# Mutating a minibinder against a MarR family regulator

The target is a transcriptional regulator of the MarR family.

Target sequence: MNPNIEFSIKTAQAYNAVCKPLCQELGLSQTALDILLFLANNPDYKTARDIVEVRHIKANLVSMNVDKLVQEGYLERYAVASDRRKTKLLCTGKADPIIRKGRVVQNAFFKRLLDHVEPADQEVFFRTMELIGKNLDEIIKENA

Starting binder sequence: DDDDDPDSVAGRFRRIGQAWIPVAKRVRRAARAEAGSDDEDLISAIVLRYYDSGLGSFLYALTRIV

Modelled complex:
């Protein structure tokens, strides 16, 4: 297997493994938890199509899990006034404890990714990524 | 609690992953156009070809979490 693709697969497997106890506690699939966290964390994205396009979750799985989340009161659907075919999704207050617990799991997962990395190396990693981003911004500005 | 701190480990990873989201969306759309169908298994195989680098695959993995 290509080692670059293997890294992406391992990350997804590890993330699903750390989410599994929470999913079992809540009676939610991983996909259901992913949908709630995606919508809560990314307010510019509101539709099932956004979830498919950004998270690469199969459209039928998104549809099935949205239906269940609506039935259980965690999501609501509402129609877009300018296009009745577009349905937007809104997390309800019932989802708030799930979203909070899911973010705790995500935060712990991110910390574990840096296990055995010296604190100075962690800071170098993040500073380097931030500096690359700043340099990209300058290149874009200079060529606008 | 550190989930509100944008300079925490988690906040920094989220910022990186969220910056990559527009790219992930464009890659998915390009893969769907190349596939010529809504066959999700084919689309996913094409997406993975676009992320065939160490940095690309890491950033793709982050977009699936944040």
């Amino acid at each position: 297997m290509n080692p670059n693709i293997e890294f992406s697969i391992k990350t997804a497997q590890a993330y699903n493994a750390v989410c599994k106890p929470l999913c079992q506690e809540l009676g939610l699939s991983q996909t259901a938890l992913d949908i709630l966290l995606f919508l809560a964390n990314n307010p510019d994205y509101k539709t099932a199509r956004d979830i498919v396009e950004v998270r690469h979750i199969k459209a039928n799985l998104v549809s099935m899990n949205v239906d269940k989340l609506v039935q259980e009161g965690y999501l609501e659907r509402y129609a877009v006034a300018s296009d009745r075919r577009k349905t937007k999704l809104l997390c309800t207050g019932k989802a708030d404890p799930i979203i909070r617990k899911g973010r705790v799991v995500q935060n712990a997962f991110f910390k574990r990714l840096l296990d055995h990395v010296e604190p100075a190396d962690q800071e170098v990693f993040f500073r380097t990524m931030e500096l690359i981003g700043k340099n990209l911004d300058e290149i874009i500005k200079e060529n606008a | 609690d550190d989930d509100d701190d944008p300079d925490s480990v988690a906040g920094r990873f989220r910022r990186i992953g969220q910056a990559w989201i527009p790219v992930a969306k464009r890659v998915r759309r390009a893969a769907r156009a190349e596939a010529g169908s809504d066959d999700e298994d084919l689309i996913s195989a094409i997406v993975l070809r676009y992320y065939d680098s160490g940095l690309g695959s890491f950033l793709y993995a982050l977009t699936r979490i944040v």

Every structure and every effect on binding described here is computed, and none is measured.

## R15Y

If the binder carried R15Y, would it be predicted to bind the target more strongly?

No, predicted binding stays about the same. R15, in the binder's first helix, forms a salt bridge with target E130, whereas tyrosine has no charge and finds no lasting partner. That bridge therefore seems dispensable. The starting design remains the incumbent, the best design so far.

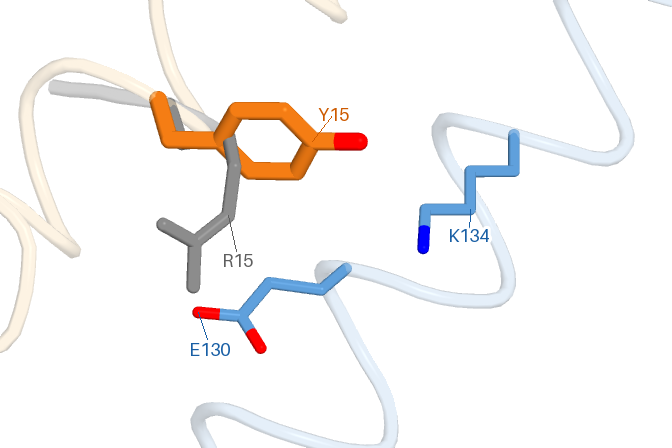
R15Y beside target E130 and K134, with the old side chain in gray, the new one in orange and the target's residues in blue. These views use one predicted model apiece and draw its polar contacts as dashes; some don't hold up in repeat predictions, and the text doesn't count them.

## Q18R and R26L

Would one expect the variant with Q18R and R26L to bind less well than the incumbent?

No, comparable binding is predicted. In helix 1, binder Q18 only grazes target N41 and N42, while the longer arginine hydrogen bonds to N42 and the backbone of N41. Binder position 26 has no regular contact as arginine or leucine. The new bonds bring no net gain, and neither mutation is kept.

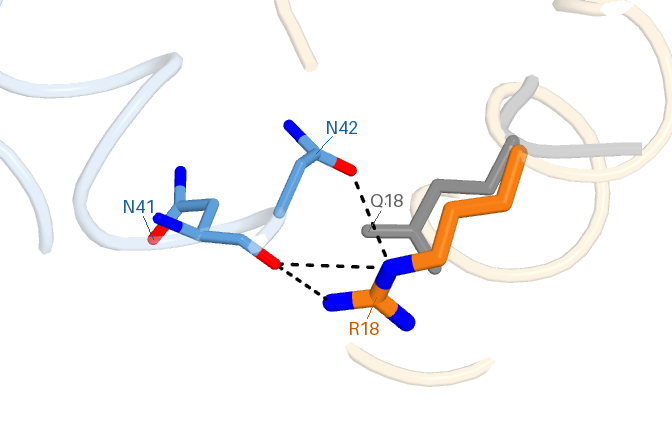
Q18R with target N41 and N42.

## E40D

Does E40D make this binder stickier to the target?

No, it is predicted to be about equally sticky. Binder E40, in helix 2, rests against target K58. Aspartate keeps that contact and adds a hydrogen bond to the backbone of target A59. Either acid appears to suit the neighboring lysine, and the incumbent stands.

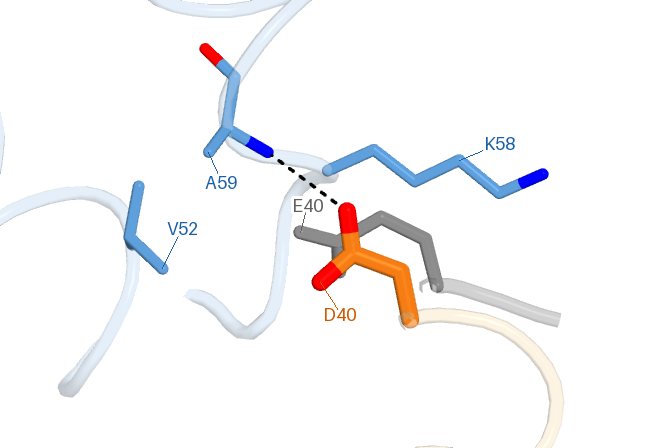
E40D with target V52, K58 and A59.

## T63L

What effect does T63L have on computed affinity for the target?

Predicted affinity increases. This helix 3 position hydrogen bonds through its backbone to target R55 both before and after, so its own contacts do not explain the gain. Leucine generally suits a helix better than threonine and may steady this one. Elsewhere, binder S57 trades a hydrogen bond with target N4 for one with target S8. T63L joins the incumbent.

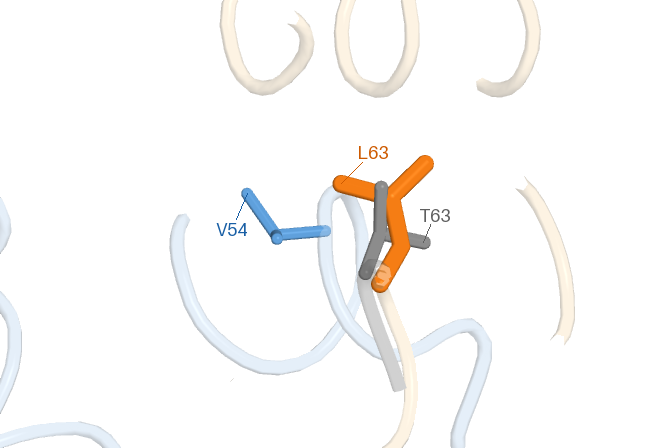
T63L with target V54.

## F58L and I65T

Do F58L and I65T together do anything to binding at all?

Yes, they are predicted to weaken it. Both lie in helix 3. Binder L58 still meets target F7 and F125, as the phenylalanine does. Binder T65 keeps isoleucine's contacts with target Y15, Q106 and F110, but loses target F109 and a backbone hydrogen bond to target R55. Smaller side chains, one of them polar, probably cover this aromatic surface less well, though their separate effects are unknown. Both are dropped.

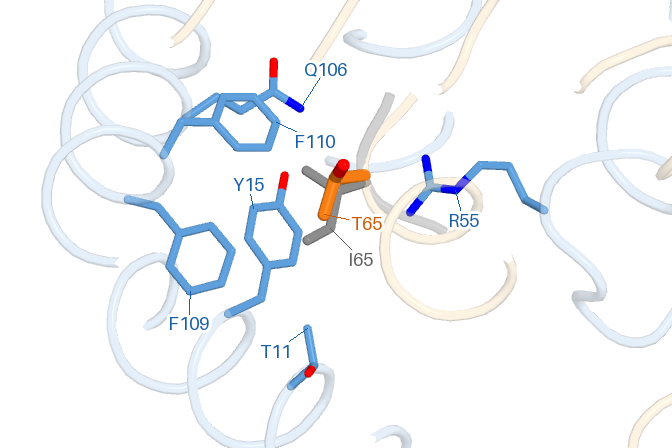
I65T with target T11, Y15, R55, Q106, F109 and F110.

## R28Y and D52L

Is the variant with R28Y and D52L better, worse or the same as the incumbent for binding?

Far worse, by prediction. In helix 1, binder R28 lies against target E53, and tyrosine extends that contact to target V52 and H56. Binder D52, in the loop before helix 3, hydrogen bonds to target N2 and N4. Leucine touches target I5 and bonds to N4 through its backbone, but loses N2. Giving up a polar side chain there may be costly, although this trial cannot separate the mutations. Neither is kept.

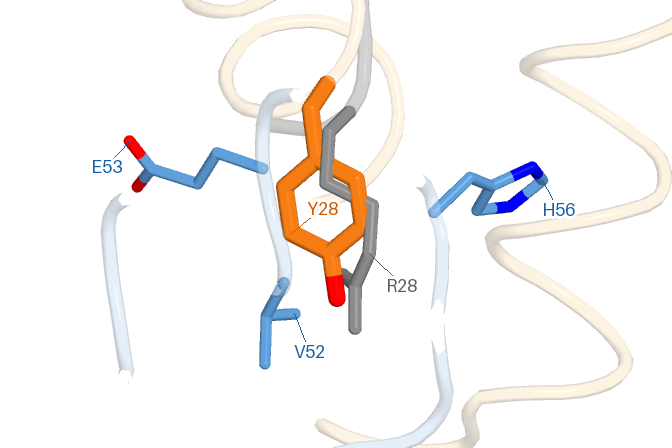
R28Y with target V52, E53 and H56.

## R14P and R29H

If the binder carried R14P and R29H, would its predicted binding get stronger?

No, it is expected to weaken instead. Binder R14 hydrogen bonds to target Q106 and N107 and leans on F110, despite the like charge of target R103 nearby. Proline retains only the F110 contact and may also distort helix 1. Farther along that helix, H29 replaces arginine's salt bridge to target E53 with a hydrogen bond. Either change could contribute, and both are discarded.

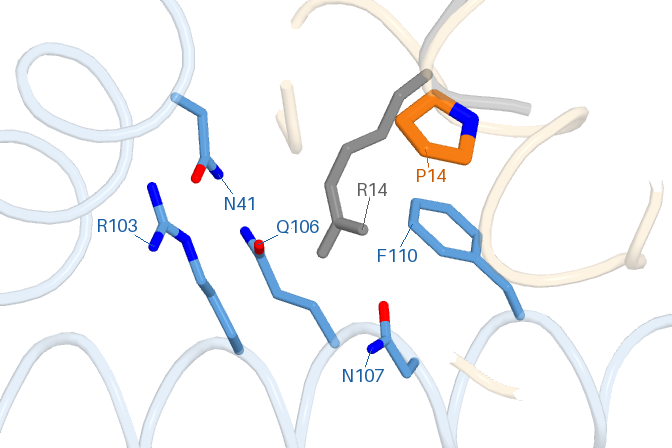
R14P with target N41, R103, Q106, N107 and F110.

## L55V

Would one expect the L55V variant to bind less well than the incumbent?

No, similar binding is expected. Binder L55, in helix 3, touches target M129, and the shorter valine no longer holds that contact. This bit of hydrophobic packing seems to matter little. The incumbent keeps its leucine.

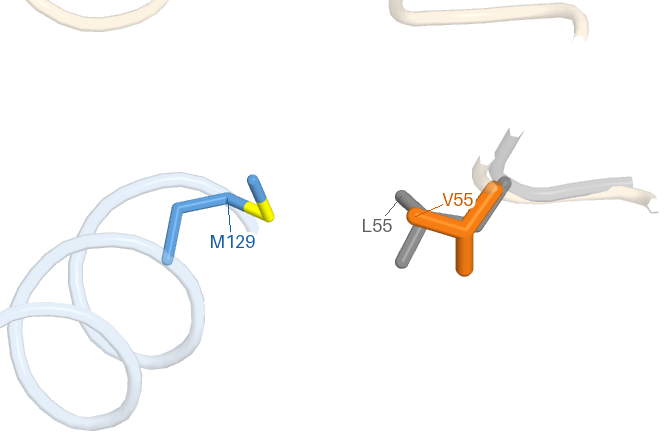
L55V with target M129.

## E40Q

Does E40Q make the binder stickier?

No, it is predicted to be much less sticky. Glutamine is about the size of glutamate but uncharged, and it scarcely reaches target K58. Binder K25 and R29 also lose contacts with target E53. Since aspartate is tolerated in the earlier trial, negative charge appears to matter more than length at this helix 2 position. Binder E40 stays.

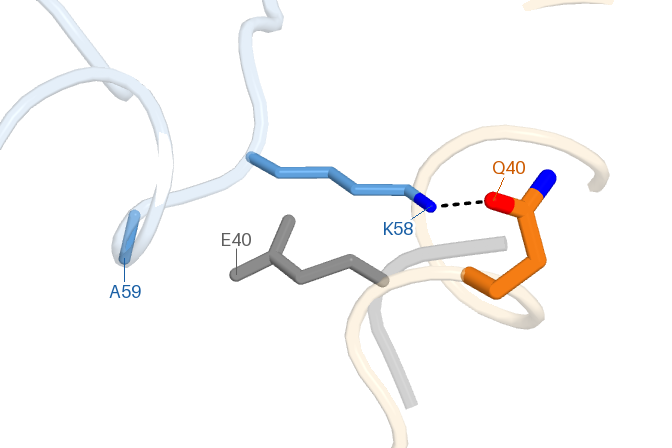
E40Q with target K58 and A59.

## Q18R and D52E

How do Q18R and D52E affect predicted affinity?

Computed affinity decreases sharply. In the current incumbent, binder Q18 hydrogen bonds to target N42 and the backbone of N41, and arginine keeps only the latter bond. Binder E52 loses aspartate's hydrogen bonds to target N2 and N4, although its charge is the same. Q18R is part of an earlier neutral pair, so suspicion falls on D52E, whose extra length may spoil the fit, but no variant isolates it. Neither is carried forward.

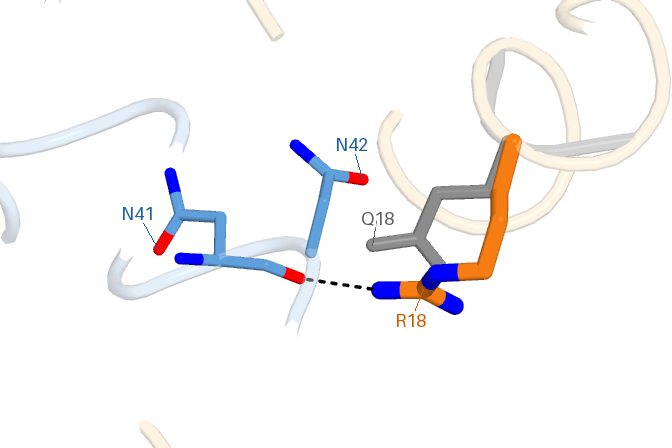
Q18R with target N41 and N42.

## S53L

Does S53L do anything to binding at all?

Yes, it greatly weakens predicted binding. Binder S53 sits in the loop before helix 3 and only brushes target N4. The leucine variant cannot be placed reliably on the target, so its contacts are unknown. Perhaps the loop needs a small or polar residue to hold its shape. Serine stays.

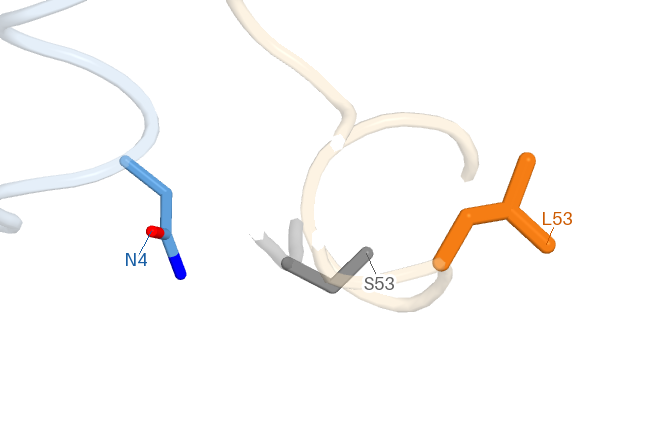
S53L, laid onto the earlier design's pose, with target N4.

## D3L and D52L

For binding the target, is the variant with D3L and D52L better, worse or the same as the incumbent?

Much worse, as modelled. Binder D3, in the opening loop, hydrogen bonds to target N107 and, through its backbone, to target R103. Leucine instead lies against target R103 and F110. Binder L52 touches target I5 but gives up the bonds to N2 and N4, and binder R14 loses its bonds to target Q106 and N107. Nonpolar contact seems a poor substitute for these polar links. Both mutations are dropped.

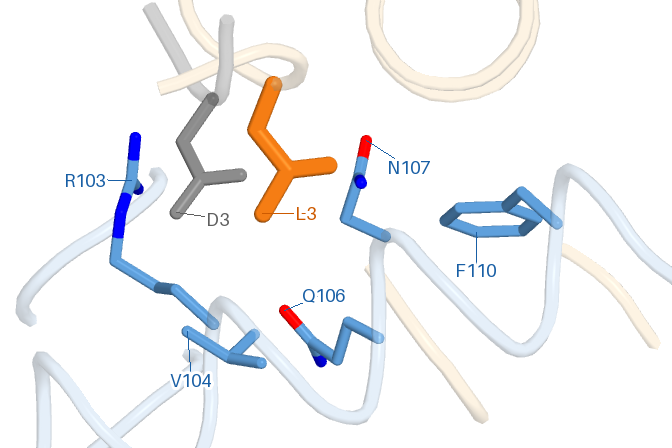
D3L with target R103, V104, Q106, N107 and F110.

## V66N

If the binder carried V66N, would it be expected to bind more strongly?

No, predicted binding weakens instead. V66, the binder's terminal residue, hydrogen bonds through its backbone to target N42 and R55. Asparagine merely skims that area, and binder I65 also loses its backbone bond to R55. A nonpolar side chain may help seat the chain end so that these bonds can form. Valine stays.

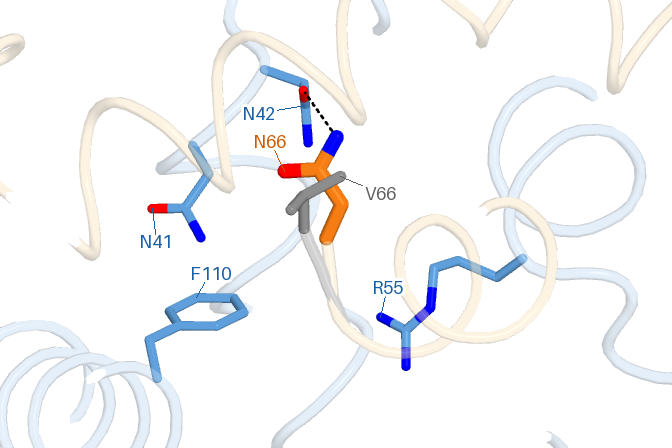
V66N with target N41, N42, R55 and F110.

## D4L

Would one expect the D4L variant to bind less well than the incumbent?

Yes, its predicted binding is much weaker. Binder D4, in the opening loop, forms a salt bridge with target R103. Leucine still touches that arginine but cannot pair with its charge, and binder D3 loses its hydrogen bonds to target R103 and N107. The acid probably anchors this loop, and it is retained.

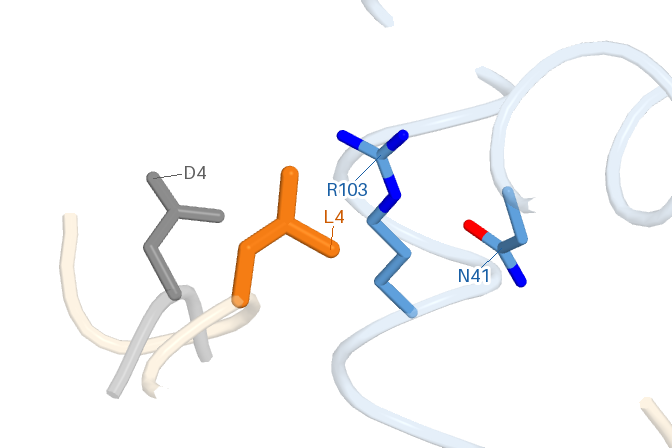
D4L with target N41 and R103.

## G54P

Does G54P make the binder stickier?

Yes, it is predicted to be stickier. Binder G54, at the start of helix 3, makes a backbone hydrogen bond to target N4, which proline hardly contacts. Elsewhere, binder R28 gains contacts with target V52 and H56, while binder D41 loses its salt bridge to target K58. The local contacts do not explain the improvement, but proline often suits the first turn of a helix and may stiffen it in a useful shape. G54P joins T63L in the incumbent.

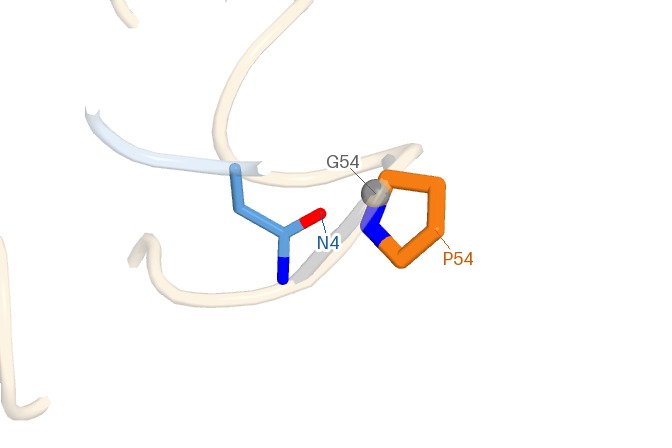
G54P with target N4.

## F13L and R28Y

What effect do F13L and R28Y have on modelled affinity?

Predicted affinity increases. In helix 1, binder L13 keeps phenylalanine's contacts with target F110, L114 and F126, but not F125. Binder Y28 lies against target V52, E53 and H56, as arginine does, without arginine's hydrogen bonds to the target backbone. Helix 2 gains polar links, from binder E40, D41 and S44 to target A59, K58 and H56 respectively.

The pair may let the binder settle more favorably, but neither mutation can take the credit alone. The result also suggests that D52L drives the earlier loss alongside R28Y, though the background differs. Both F13L and R28Y enter the incumbent.

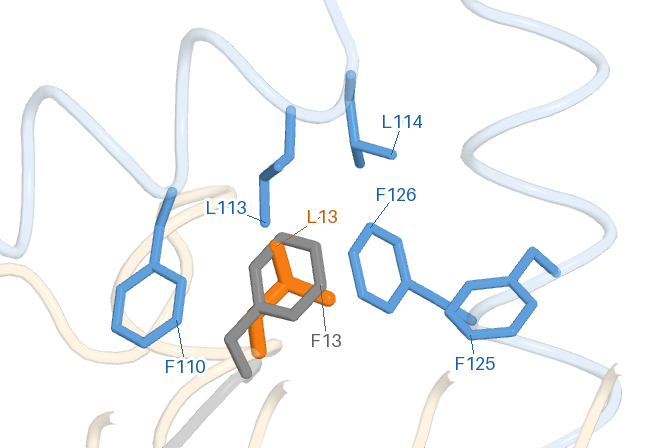
F13L with target F110, L113, L114, F125 and F126.

## K25L and R29K

Do K25L and R29K do anything to binding at all?

Not really, the pair is predicted to be neutral. In helix 1, binder L25 loses lysine's salt bridges to target D50 and E53, yet rests on target Y45, E53 and V54. Binder K29 loses arginine's bridge to E53 and has no consistent partner. Packing may make up for the lost charge pairs, or they may contribute little. The incumbent is unchanged.

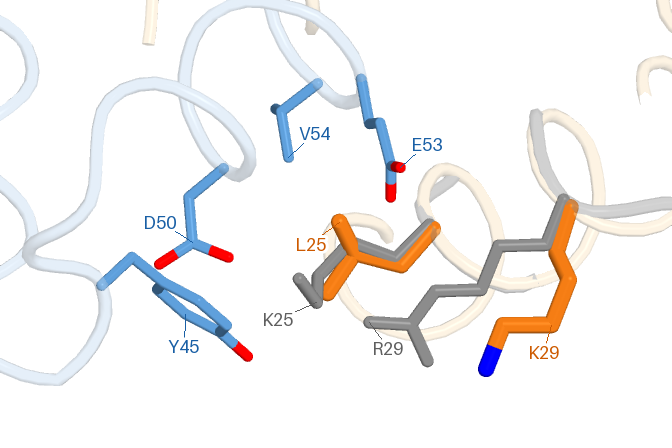
K25L and R29K with target Y45, D50, E53 and V54.

## P54Q

Is the P54Q variant better, worse or the same as the incumbent for binding?

Far worse, by prediction. Proline and glutamine both make only glancing contact with target N4, yet binder E40 and D41 lose their hold on target K58, and E40 its bond to target A59. With glycine also less favored, proline's value plausibly lies in shaping the start of helix 3. Proline stays.

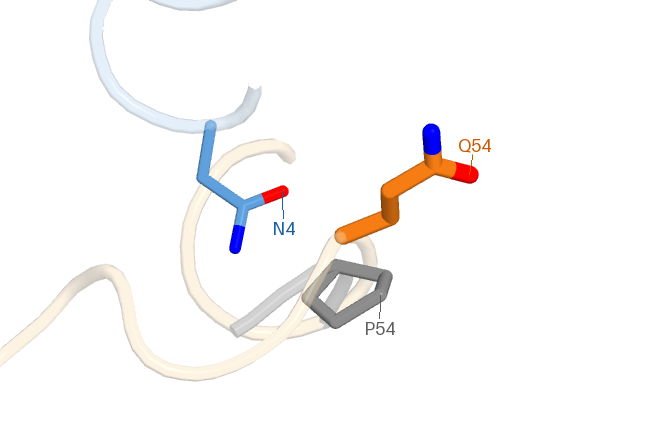
P54Q with target N4.

## What this target wants from a binder

The best design overall carries F13L, R28Y, G54P and T63L. It is predicted to bind far better than the starting design, and its interface is modelled with confidence.

Final binder sequence: DDDDDPDSVAGRLRRIGQAWIPVAKRVYRAARAEAGSDDEDLISAIVLRYYDSPLGSFLYALLRIV

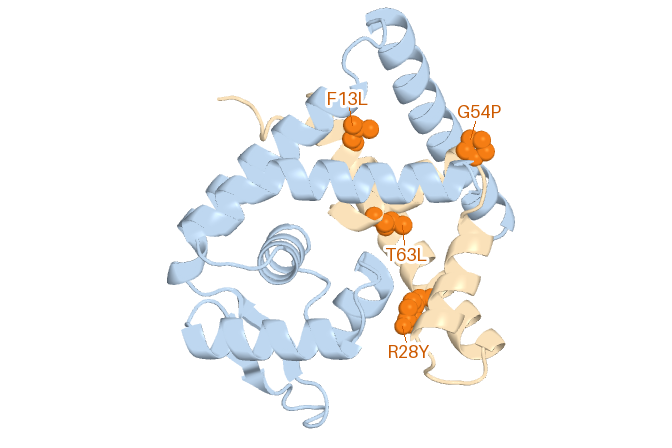
The whole final complex, with the target in pale blue, the binder in pale orange and the side chains that differ from the start as orange spheres.

The predictions favor hydrophobic side chains over the target's aromatic surface of F7, Y15, F109, F110, F125 and F126. Binder L13, I16, F58, L62 and I65 supply them, while V66 meets target F38 and Y28 covers target V52, E53 and H56.

Around that core, they favor well-placed acids: binder D4 against target R103, glutamate or aspartate at binder position 40 beside target K58, and probably D52 against target N2 and N4. Every variant that replaces D52 fares far worse, though each carries another mutation too. In helix 3, proline at 54 and leucine at 63 are favored, probably for their effect on the binder's shape.

The predictions argue against neutralizing those acids, and against leucine at binder position 53, glutamine at 54 and asparagine at 66. They also disfavor F58L with I65T, and R14P with R29H. By contrast, the salt bridges of binder R15, K25 and R29 can be given up with little predicted change, so a contact's presence alone does not show that the design depends on it.